Residue Swaps in a Two-Helix Minibinder Against a DUF3795 Domain-Containing Protein

The target was a DUF3795 domain-containing protein from Uliginosibacterium sp.; the sequence used may be one domain of it.

Target sequence: MNKELIAYCGLYCGGCRVYQATQAGKPEHYEDGSPMVCTGCRSLGPVAAWCDTQCAIKQCCRDRGVDNCLACDDNPCDKMTGFMQDPAYPYHLEVQDNMTRLREIGPDAWVRAMEARYRCKACAQTFNWFERTCSACGQPTP

The binder was a minibinder of 63 residues, numbered, like the target, from the start of its chain.

Starting design sequence: QKLSPNSQLALKVLKRAIAKYKKNGGKPPFNPERLKATFEYLVRFAERRGDKLLIAELKKLYQ

Co-folded model of the target and the binder:
């Protein structure tokens, strides 16, 4: 199981559109033509530009030497609360429930559960955090 | 009869999205299509949690 799929904030990287495109060998591109690639914010490989340089949660976890906000005594802090209330990215709301689940079942079971959650039950294609319908078969996502 | 803390945050996300849409003149990322997608996401979030009160509050606020 790839534990690097557990983002510092508690998102599942396997649900990210940029990550999925990278894994499929079909990355999207920034306006300047450079490829938009991401192997996860905790990985040693490429990370999408915003996650690499702008994410305050990532920076804070790295400064404190913790793997994610579950390990932080200050959670929920203002950075996390602001992250969860971001109106542009409503899936950020799920991170505290995700981290509670991580504590309950451990990282290996968590990654398996998240992989299953973002797999279309009708056609087994992976959908992303924000998709309302499976792009391959048209069935509603949960 | 009352929303859980996480459900209160979900409602706040929609309130903020609507406020941003109005303030930003309907420009990305707070254009009408994104606002609708955010609303639909939050309804599904509430459905996964079985939170019928949150669904009702989201619909009231969005309309």
């Amino acid at each position: 199981m790839n534990k690097e799929l557990i983002a510092y904030c508690g998102l599942y990287c396997g649900g990210c559109r940029v990550y999925q495109a990278t894994q499929a060998g079909k990355p999207e591109h920034y306006e300047d033509g450079s490829p938009m690639v991401c192997t996860g914010c905790r990985s040693l490989g490429p990370v999408a530009a915003w996650c690499d340089t702008q994410c305050a949660i990532k920076q804070c976890c790295r400064d404190r030497g913790v793997d994610n906000c579950l390990a932080c005594d200050d959670n929920p802090c203002d950075k996390m609360t602001g992250f969860m209330q971001d109106p542009a990215y409503p899936y950020h709301l799920e991170v505290q429930d995700n981290m509670t689940r991580l504590r309950e079942i451990g990282p290996d079971a968590w990654v398996r559960a998240m992989e299953a959650r973002y797999r279309c039950k009708a056609c087994a294609q992976t959908f992303n955090w924000f998709e309302r319908t499976c792009s391959a078969c048209g069935q509603p996502t949960p | 009869q009352k929303l859980s803390p996480n459900s209160q945050l979900a409602l706040k996300v929609l309130k903020r999205a609507i406020a941003k849409y109005k303030k930003n003149g309907g420009k990305p990322p707070f254009n009408p299509e994104r606002l609708k997608a955010t609303f639909e996401y939050l309804v599904r979030f509430a459905e996964r949690r079985g939170d019928k009160l949150l669904i009702a509050e989201l619909k009231k606020l969005y309309q």

Every structure and every change in binding described here was computed, not measured, so whether any of these designs really binds is unknown.

The starting design laid two helices and the loop between them against the target. On its first helix, Leu9 and Val13 covered target Met84, Gln85 and Leu93, while Asn6 hydrogen-bonded to target Asp97. In the loop, Phe30 sat on target Pro87 and Ala88. The second helix carried most of the contacts. Its Tyr41 lay among target Pro90, Tyr91 and Phe130 and hydrogen-bonded to Glu94, and Phe45 covered Leu93 and Glu94. Charged pairs surrounded this core: binder Glu40 with target Arg132, Arg48 with Glu94, and Arg49 with Asp97. Each variant below carried two swaps and was compared with the baseline, meaning the best design up to that point.

1. The first variant combined R16Y on the first helix with T38F on the second. Predicted affinity fell sharply, and the baseline stood. Arg16 had rested on target Gln85 and Pro87, and Thr38 on Pro90. Neither new aromatic side chain could be placed with confidence, so the contacts cannot explain the drop. Both swaps put a bulky ring where a different shape had fitted, which may have mattered.

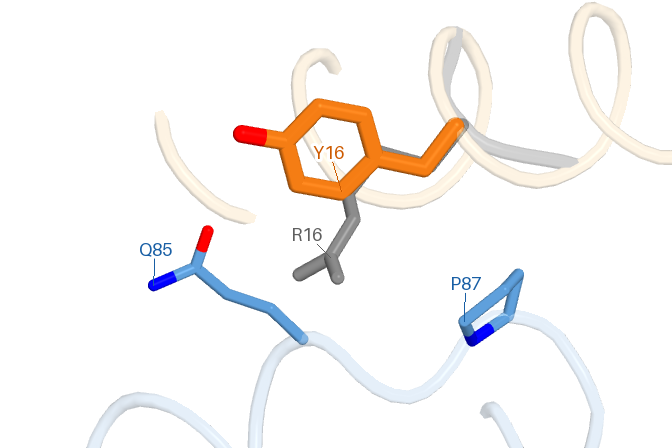
Close-up of R16Y laid onto the earlier design's pose, with the old side chain in gray, the new one in orange and target Gln85 and Pro87 in blue. In every panel, a dashed line is a polar contact in that particular model; the text follows the consensus of the predictions, so the two can differ.

2. The next variant paired A37W with T38F, neighbors on the second helix. It came out far behind in the prediction, and neither swap was kept. Ala37 had been a small contact against target Phe130, and Thr38 had touched Pro90. The model gave no trustworthy position for either replacement. One possible reason is crowding, since two large aromatic groups replaced two small side chains side by side.

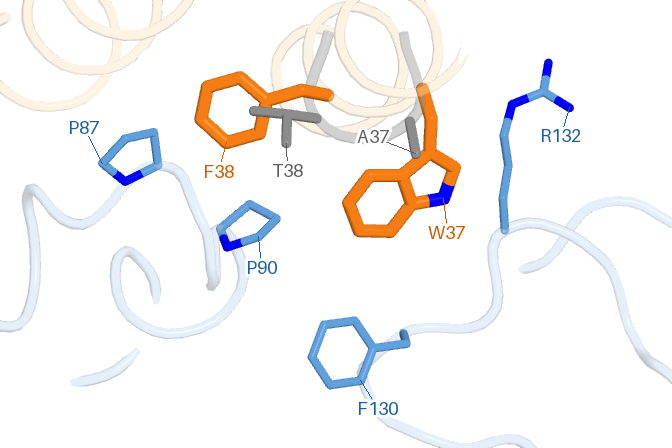
Close-up of A37W and T38F, with target Pro87, Pro90, Phe130 and Arg132.

3. Here L9I and A17K were made together on the first helix. The variant ranked lower than the baseline, which was retained. Ile9 still covered target Met84 and Gln85 and also reached Leu93. Lys17 gained a side-chain hydrogen bond to the backbone of target Pro87, which Ala17 had only grazed. Elsewhere, binder Phe30 lost Pro87 and Arg34 lost its hydrogen bond to the backbone of Ala88. Perhaps the new lysine gained its contacts at the expense of those neighbors.

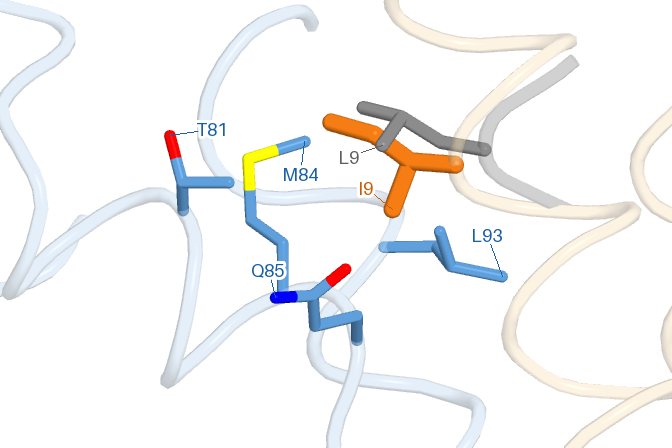
Close-up of L9I, with target Thr81, Met84, Gln85 and Leu93.

4. This variant joined A10R on the first helix to L42I on the second. Predicted binding was greatly reduced, so the baseline did not change. Both original residues had made only light contact, Ala10 with target Leu93 and Leu42 with Pro90 and Leu93. Neither new side chain was placed reliably, which leaves the result without a contact-level explanation. A long, charged arginine beside greasy Leu93 is a plausible source of trouble, but the pair was not separated.

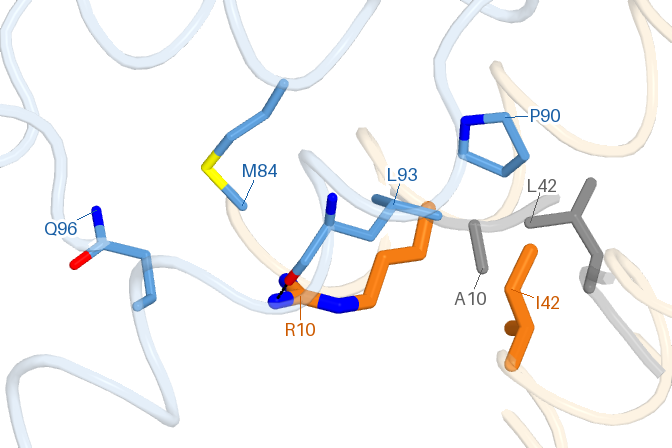
Close-up of A10R and L42I, with target Met84, Pro90, Leu93 and Gln96.

5. N6K and R34G were tried next, one on each helix. Predicted affinity was essentially unchanged, and the baseline was kept. At position 6, a hydrogen bond to target Asp97 became a salt bridge, and Lys6 also covered Met84. At position 34, glycine gave up arginine's hydrogen bond to the backbone of Ala88 and its contact with Phe130. The gain in charge pairing may have offset the loss at position 34, though the variant cannot show this.

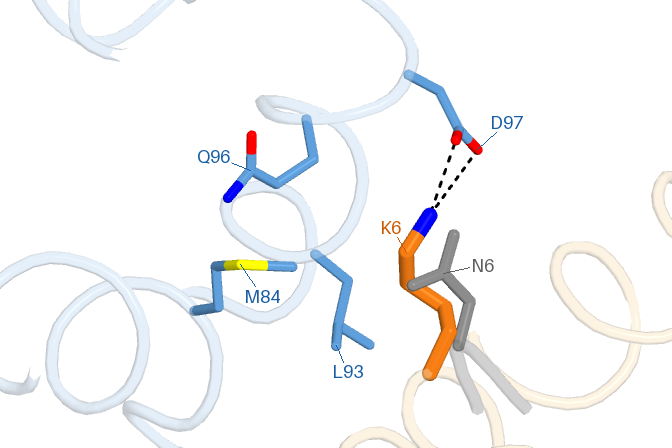
Close-up of N6K, with target Met84, Leu93, Gln96 and Asp97.

6. On the second helix, E40P was combined with L42W. The variant came out far behind in the prediction, and the baseline remained. Glu40 had formed a salt bridge with target Arg132, while Leu42 had lightly touched Pro90 and Leu93. Neither replacement had a dependable modelled position. Proline is poorly suited to the middle of a helix and carries no charge to pair with Arg132, so E40P is a likely contributor.

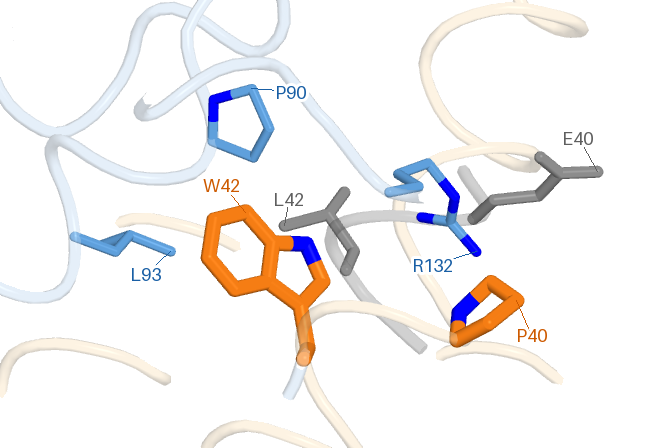
Close-up of L42W and E40P, with target Pro90, Leu93 and Arg132.

7. The following variant brought together F30L in the loop and F45M on the second helix. It ranked lower than the baseline, and both swaps were dropped. Phe30 had covered target Pro87 and Ala88, but Leu30 only grazed Pro87. Met45 kept phenylalanine's contacts with Leu93 and Glu94, and binder Tyr41 additionally settled against Glu94. The thinner contact at position 30 is the clearest loss and may account for part of the decline.

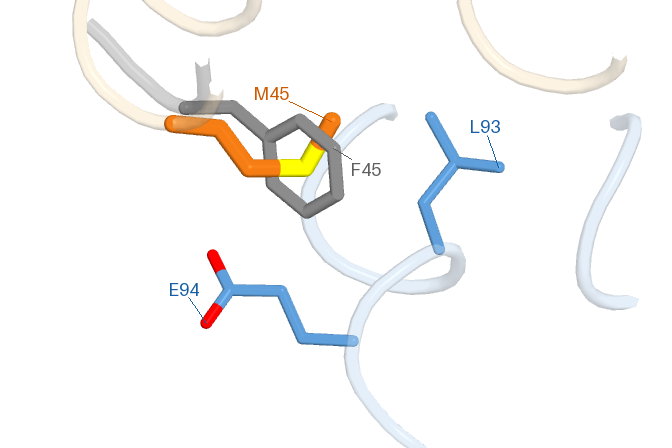
Close-up of F45M, with target Leu93 and Glu94.

8. V13L on the first helix was joined with E40R on the second. Predicted affinity decreased, and the baseline held. Leu13 traded target Leu93 for Asp86, Pro87 and Pro90 while staying on Gln85. Nearby, binder Leu9 and Arg16 lost side-chain contacts, although the backbone of Leu9 gained a hydrogen bond to Gln85. Arg40 no longer had a salt bridge with target Arg132. Since both residues are positively charged, repulsion probably contributed.

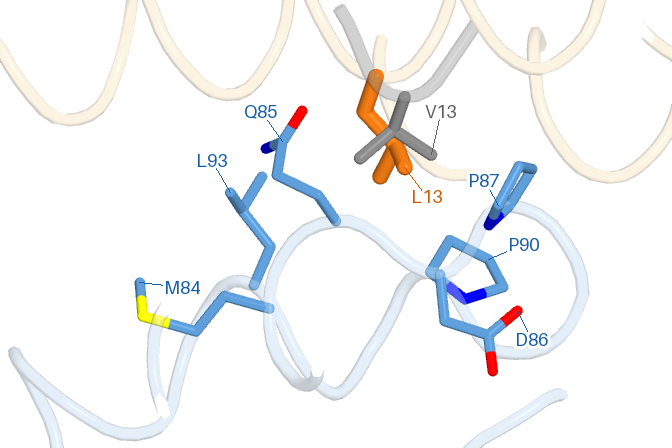
Close-up of V13L, with target Met84, Gln85, Asp86, Pro87, Pro90 and Leu93.

9. P32A and Y41W were made together on the second helix. The variant came out ahead in the prediction and became the new baseline, carrying both swaps forward. Position 32 had no steady target contact before or after. Tyr41 had covered target Pro90, Tyr91 and Phe130 and hydrogen-bonded to Glu94. Trp41 kept those three surfaces, packed against Glu94 and Arg132 as well, and its side chain hydrogen-bonded to the backbone of Trp129. Tryptophan's larger aromatic surface plausibly helped, although P32A was not tested alone.

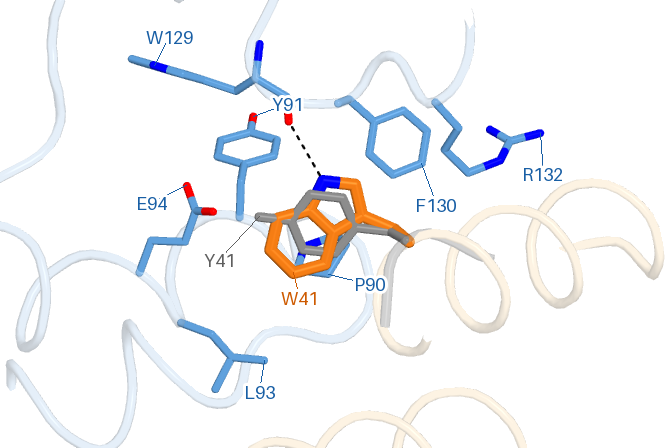
Close-up of Y41W, with target Pro90, Tyr91, Leu93, Glu94, Trp129, Phe130 and Arg132.

10. With Trp41 in place, A37E and F45W were introduced on the same helix. Predicted binding was about the same, so the baseline was left alone. Glu37 still rested on target Phe130, as Ala37 had. Trp45 stayed on Leu93 but lost Glu94, and binder Arg34 lost its packing on Ala88. One aromatic ring replacing another at position 45 may explain why so little changed.

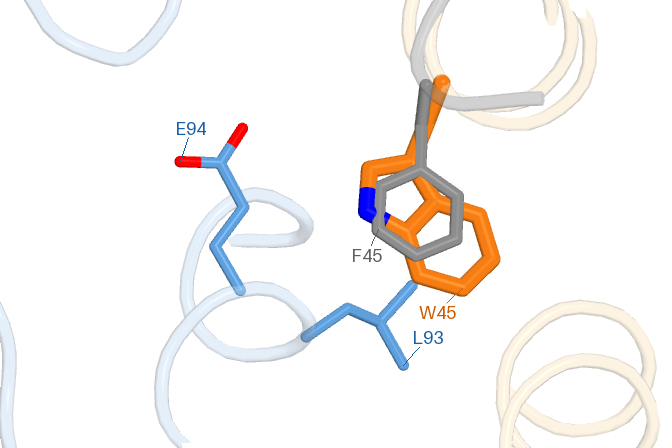
Close-up of F45W, with target Leu93 and Glu94.

11. A17D on the first helix was paired with R49Q on the second. The variant ranked much lower, and the baseline stood. Asp17 packed against target Pro87, but binder Phe30 lost both Pro87 and Ala88. Arg34 moved its hydrogen bond from the backbone of Ala88 to that of Pro87. Gln49 kept a hydrogen bond to Asp97 but, being neutral, could not form arginine's salt bridge. That lost charge pairing may have contributed, alongside the disturbance around the loop.

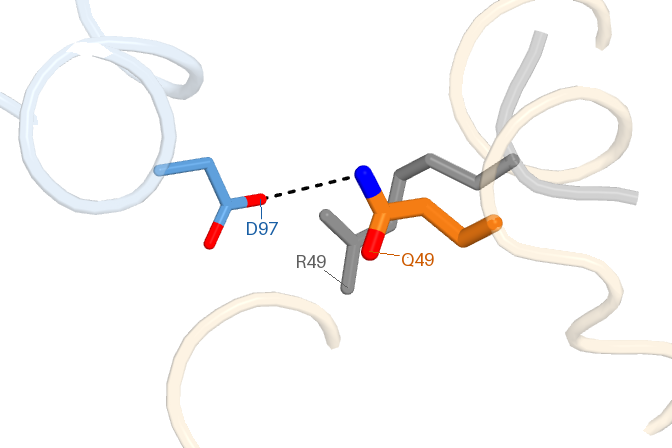
Close-up of R49Q, with target Asp97.

12. This variant combined K12H on the first helix with F45I on the second. Predicted affinity fell by a large margin, and neither swap was adopted. His12 lost the contact Lys12 had made with target Gln85. Ile45 still touched Leu93 and Glu94, but without an aromatic ring. Several first-helix contacts moved: Leu9 left Gln85 for Pro76, Val13 lost Leu93, and Arg16 lost Pro87. This broad shift fits the poorer prediction, but does not show which swap caused it.

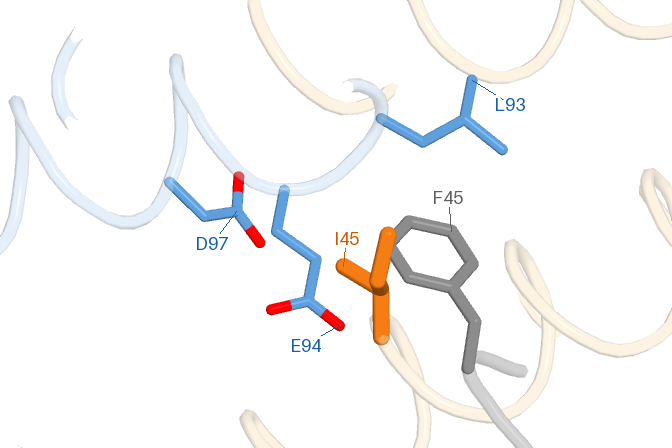
Close-up of F45I, with target Leu93, Glu94 and Asp97.

13. K12E on the first helix was joined with F30M in the loop. Predicted binding improved, and this variant became the new baseline with both swaps retained. Glu12 kept lysine's contact with target Gln85. Met30 stayed on Pro87 but gave up Ala88. Binder Ala10 gained packing on Leu93, while Arg34 lost packing on Ala88 and Thr38 lost its hydrogen bond to the backbone of Pro87. These mixed changes do not clearly explain the gain.

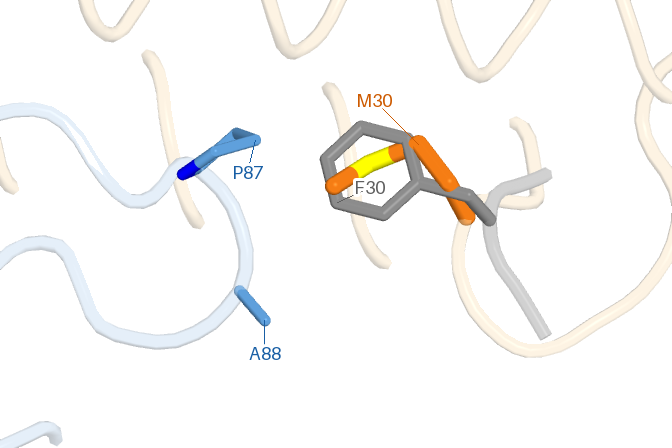
Close-up of F30M, with target Pro87 and Ala88.

14. Two second-helix swaps, T38A and W41L, formed the next variant. It came out far behind in the prediction, and Thr38 and Trp41 stayed in the baseline. Ala38 barely met target Pro87 and Pro90. Leu41 held on to Pro90 and Arg132 but lost Tyr91, Glu94, Phe130 and the hydrogen bond to the backbone of Trp129. New contacts with Pro87 and Pro90 appeared elsewhere. Losing tryptophan's broad aromatic surface is a likely reason for much of the fall.

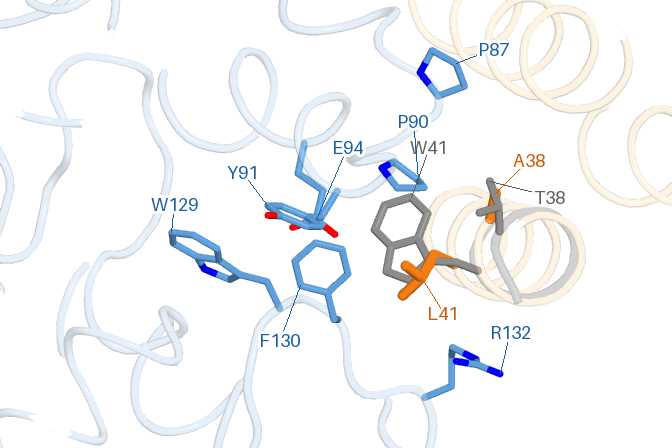
Close-up of W41L and T38A, with target Pro87, Pro90, Tyr91, Glu94, Trp129, Phe130 and Arg132.

15. A10V on the first helix accompanied R48E on the second. Predicted affinity dropped heavily, and the baseline was unchanged. Val10 still covered target Leu93, though binder Leu9 lost Met84. At position 48, the salt bridge between arginine and target Glu94 gave way to two negative charges close together. That repulsion is a probable contributor, even though the swap also removed arginine's like-charge proximity to target Arg117.

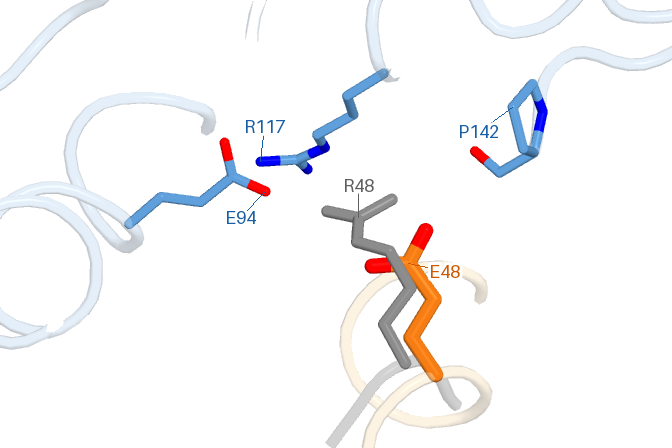
Close-up of R48E, with target Glu94, Arg117 and Pro142.

16. A37E and F45W, tried earlier, were made again on the newer baseline containing Glu12 and Met30. Once more, predicted binding was nearly unchanged, and the swaps were not carried forward. Glu37 kept alanine's contact with target Phe130. This time Trp45 preserved both of phenylalanine's contacts, with Leu93 and Glu94. The close match in contacts is consistent with the flat result.

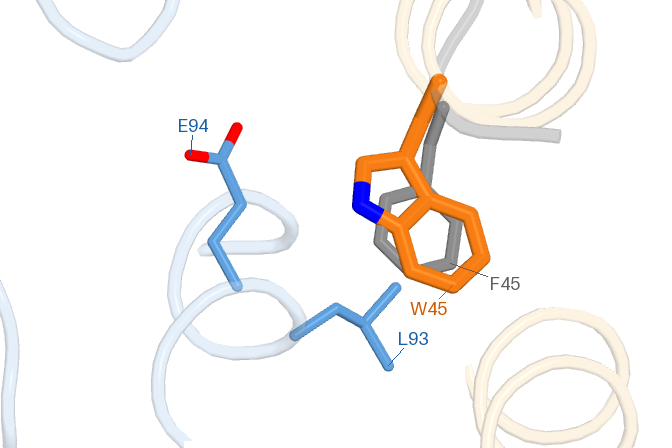
Close-up of F45W on the newer baseline, with target Leu93 and Glu94.

17. E12D on the first helix was combined with R48F on the second. The variant ranked lower, and the baseline was retained. Asp12, one carbon shorter than glutamate, only brushed target Gln85. Phe48 packed against Pro142 but, being uncharged, lost the salt bridge with Glu94. Binder Leu9, Ala10 and Glu40 also lost packing contacts, against gains at Thr38 and Arg44. The missing charge pairing may explain part of the decline.

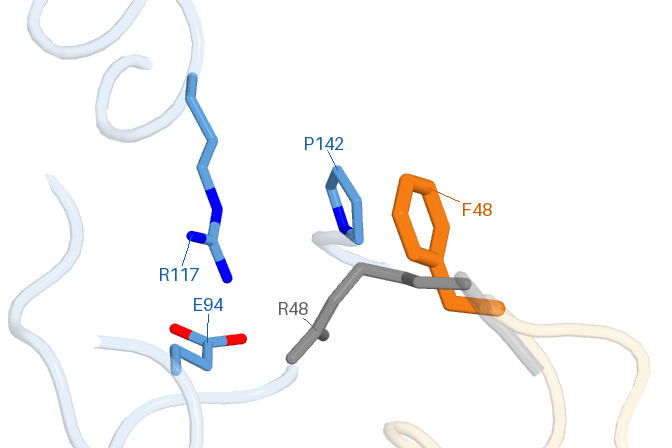
Close-up of R48F, with target Glu94, Arg117 and Pro142.

18. A10S and R48K were made together, one on each helix. Predicted affinity was about the same, and the baseline was kept. Ser10 touched target Leu93 only lightly. Lys48 lost the salt bridge with Glu94 but packed on Pro142 and hydrogen-bonded through its side chain to that residue's backbone. Like arginine, it lay near positively charged Arg117. Keeping a positive charge and gaining contacts at Pro142 may have balanced the loss.

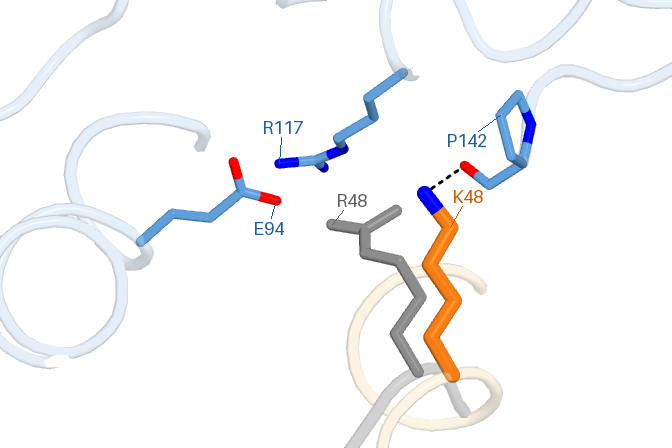
Close-up of R48K, with target Glu94, Arg117 and Pro142.

The overall best design was therefore the starting sequence with K12E, F30M, P32A and Y41W, and its predicted affinity was far higher than that of the starting design.

Final design sequence: QKLSPNSQLALEVLKRAIAKYKKNGGKPPMNAERLKATFEWLVRFAERRGDKLLIAELKKLYQ

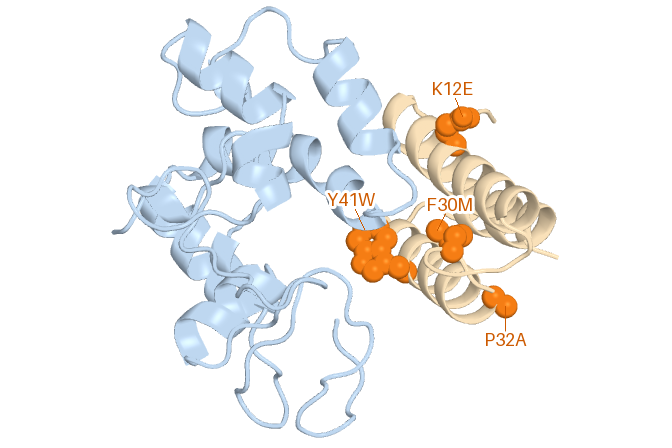
The whole final complex, with the target in pale blue, the binder in pale orange and the side chains that differ from the start as orange spheres.

What this target wants from a binder, as far as the predictions show, is an aromatic center on the second helix with matched charges around it. At position 41 they favor tryptophan, which reached across target Pro90, Tyr91, Glu94, Phe130 and Arg132; tyrosine served less well and leucine appeared much worse, though each comparison included another swap. At position 45, over Leu93 and Glu94, phenylalanine and tryptophan looked interchangeable, whereas the variants with methionine or isoleucine fell behind.

The charged rim calls for opposites. The predictions favor glutamate at position 40, facing target Arg132, and a positive side chain at position 48, near Glu94. Arginine at position 49 suits Asp97, and either asparagine or lysine appeared acceptable at position 6. Reversing the charge at position 40 or 48 is best avoided, as is proline at position 40.

Smaller positions need restraint. Threonine at position 38 was never improved upon, with phenylalanine and alanine both appearing in much weaker variants. Position 37 tolerated alanine or glutamate, but the variant with tryptophan fared badly. Near Leu93, alanine or serine at position 10 looked safer than arginine or valine, and leucine at position 42 safer than isoleucine or tryptophan. On the first helix, the predictions favor leucine at position 9, valine at 13, arginine at 16 and alanine at 17. Glutamate at position 12 and methionine at position 30 arrived together, so their separate contributions remain open. Because every variant changed two residues, these preferences are guides for the next design, not settled rules.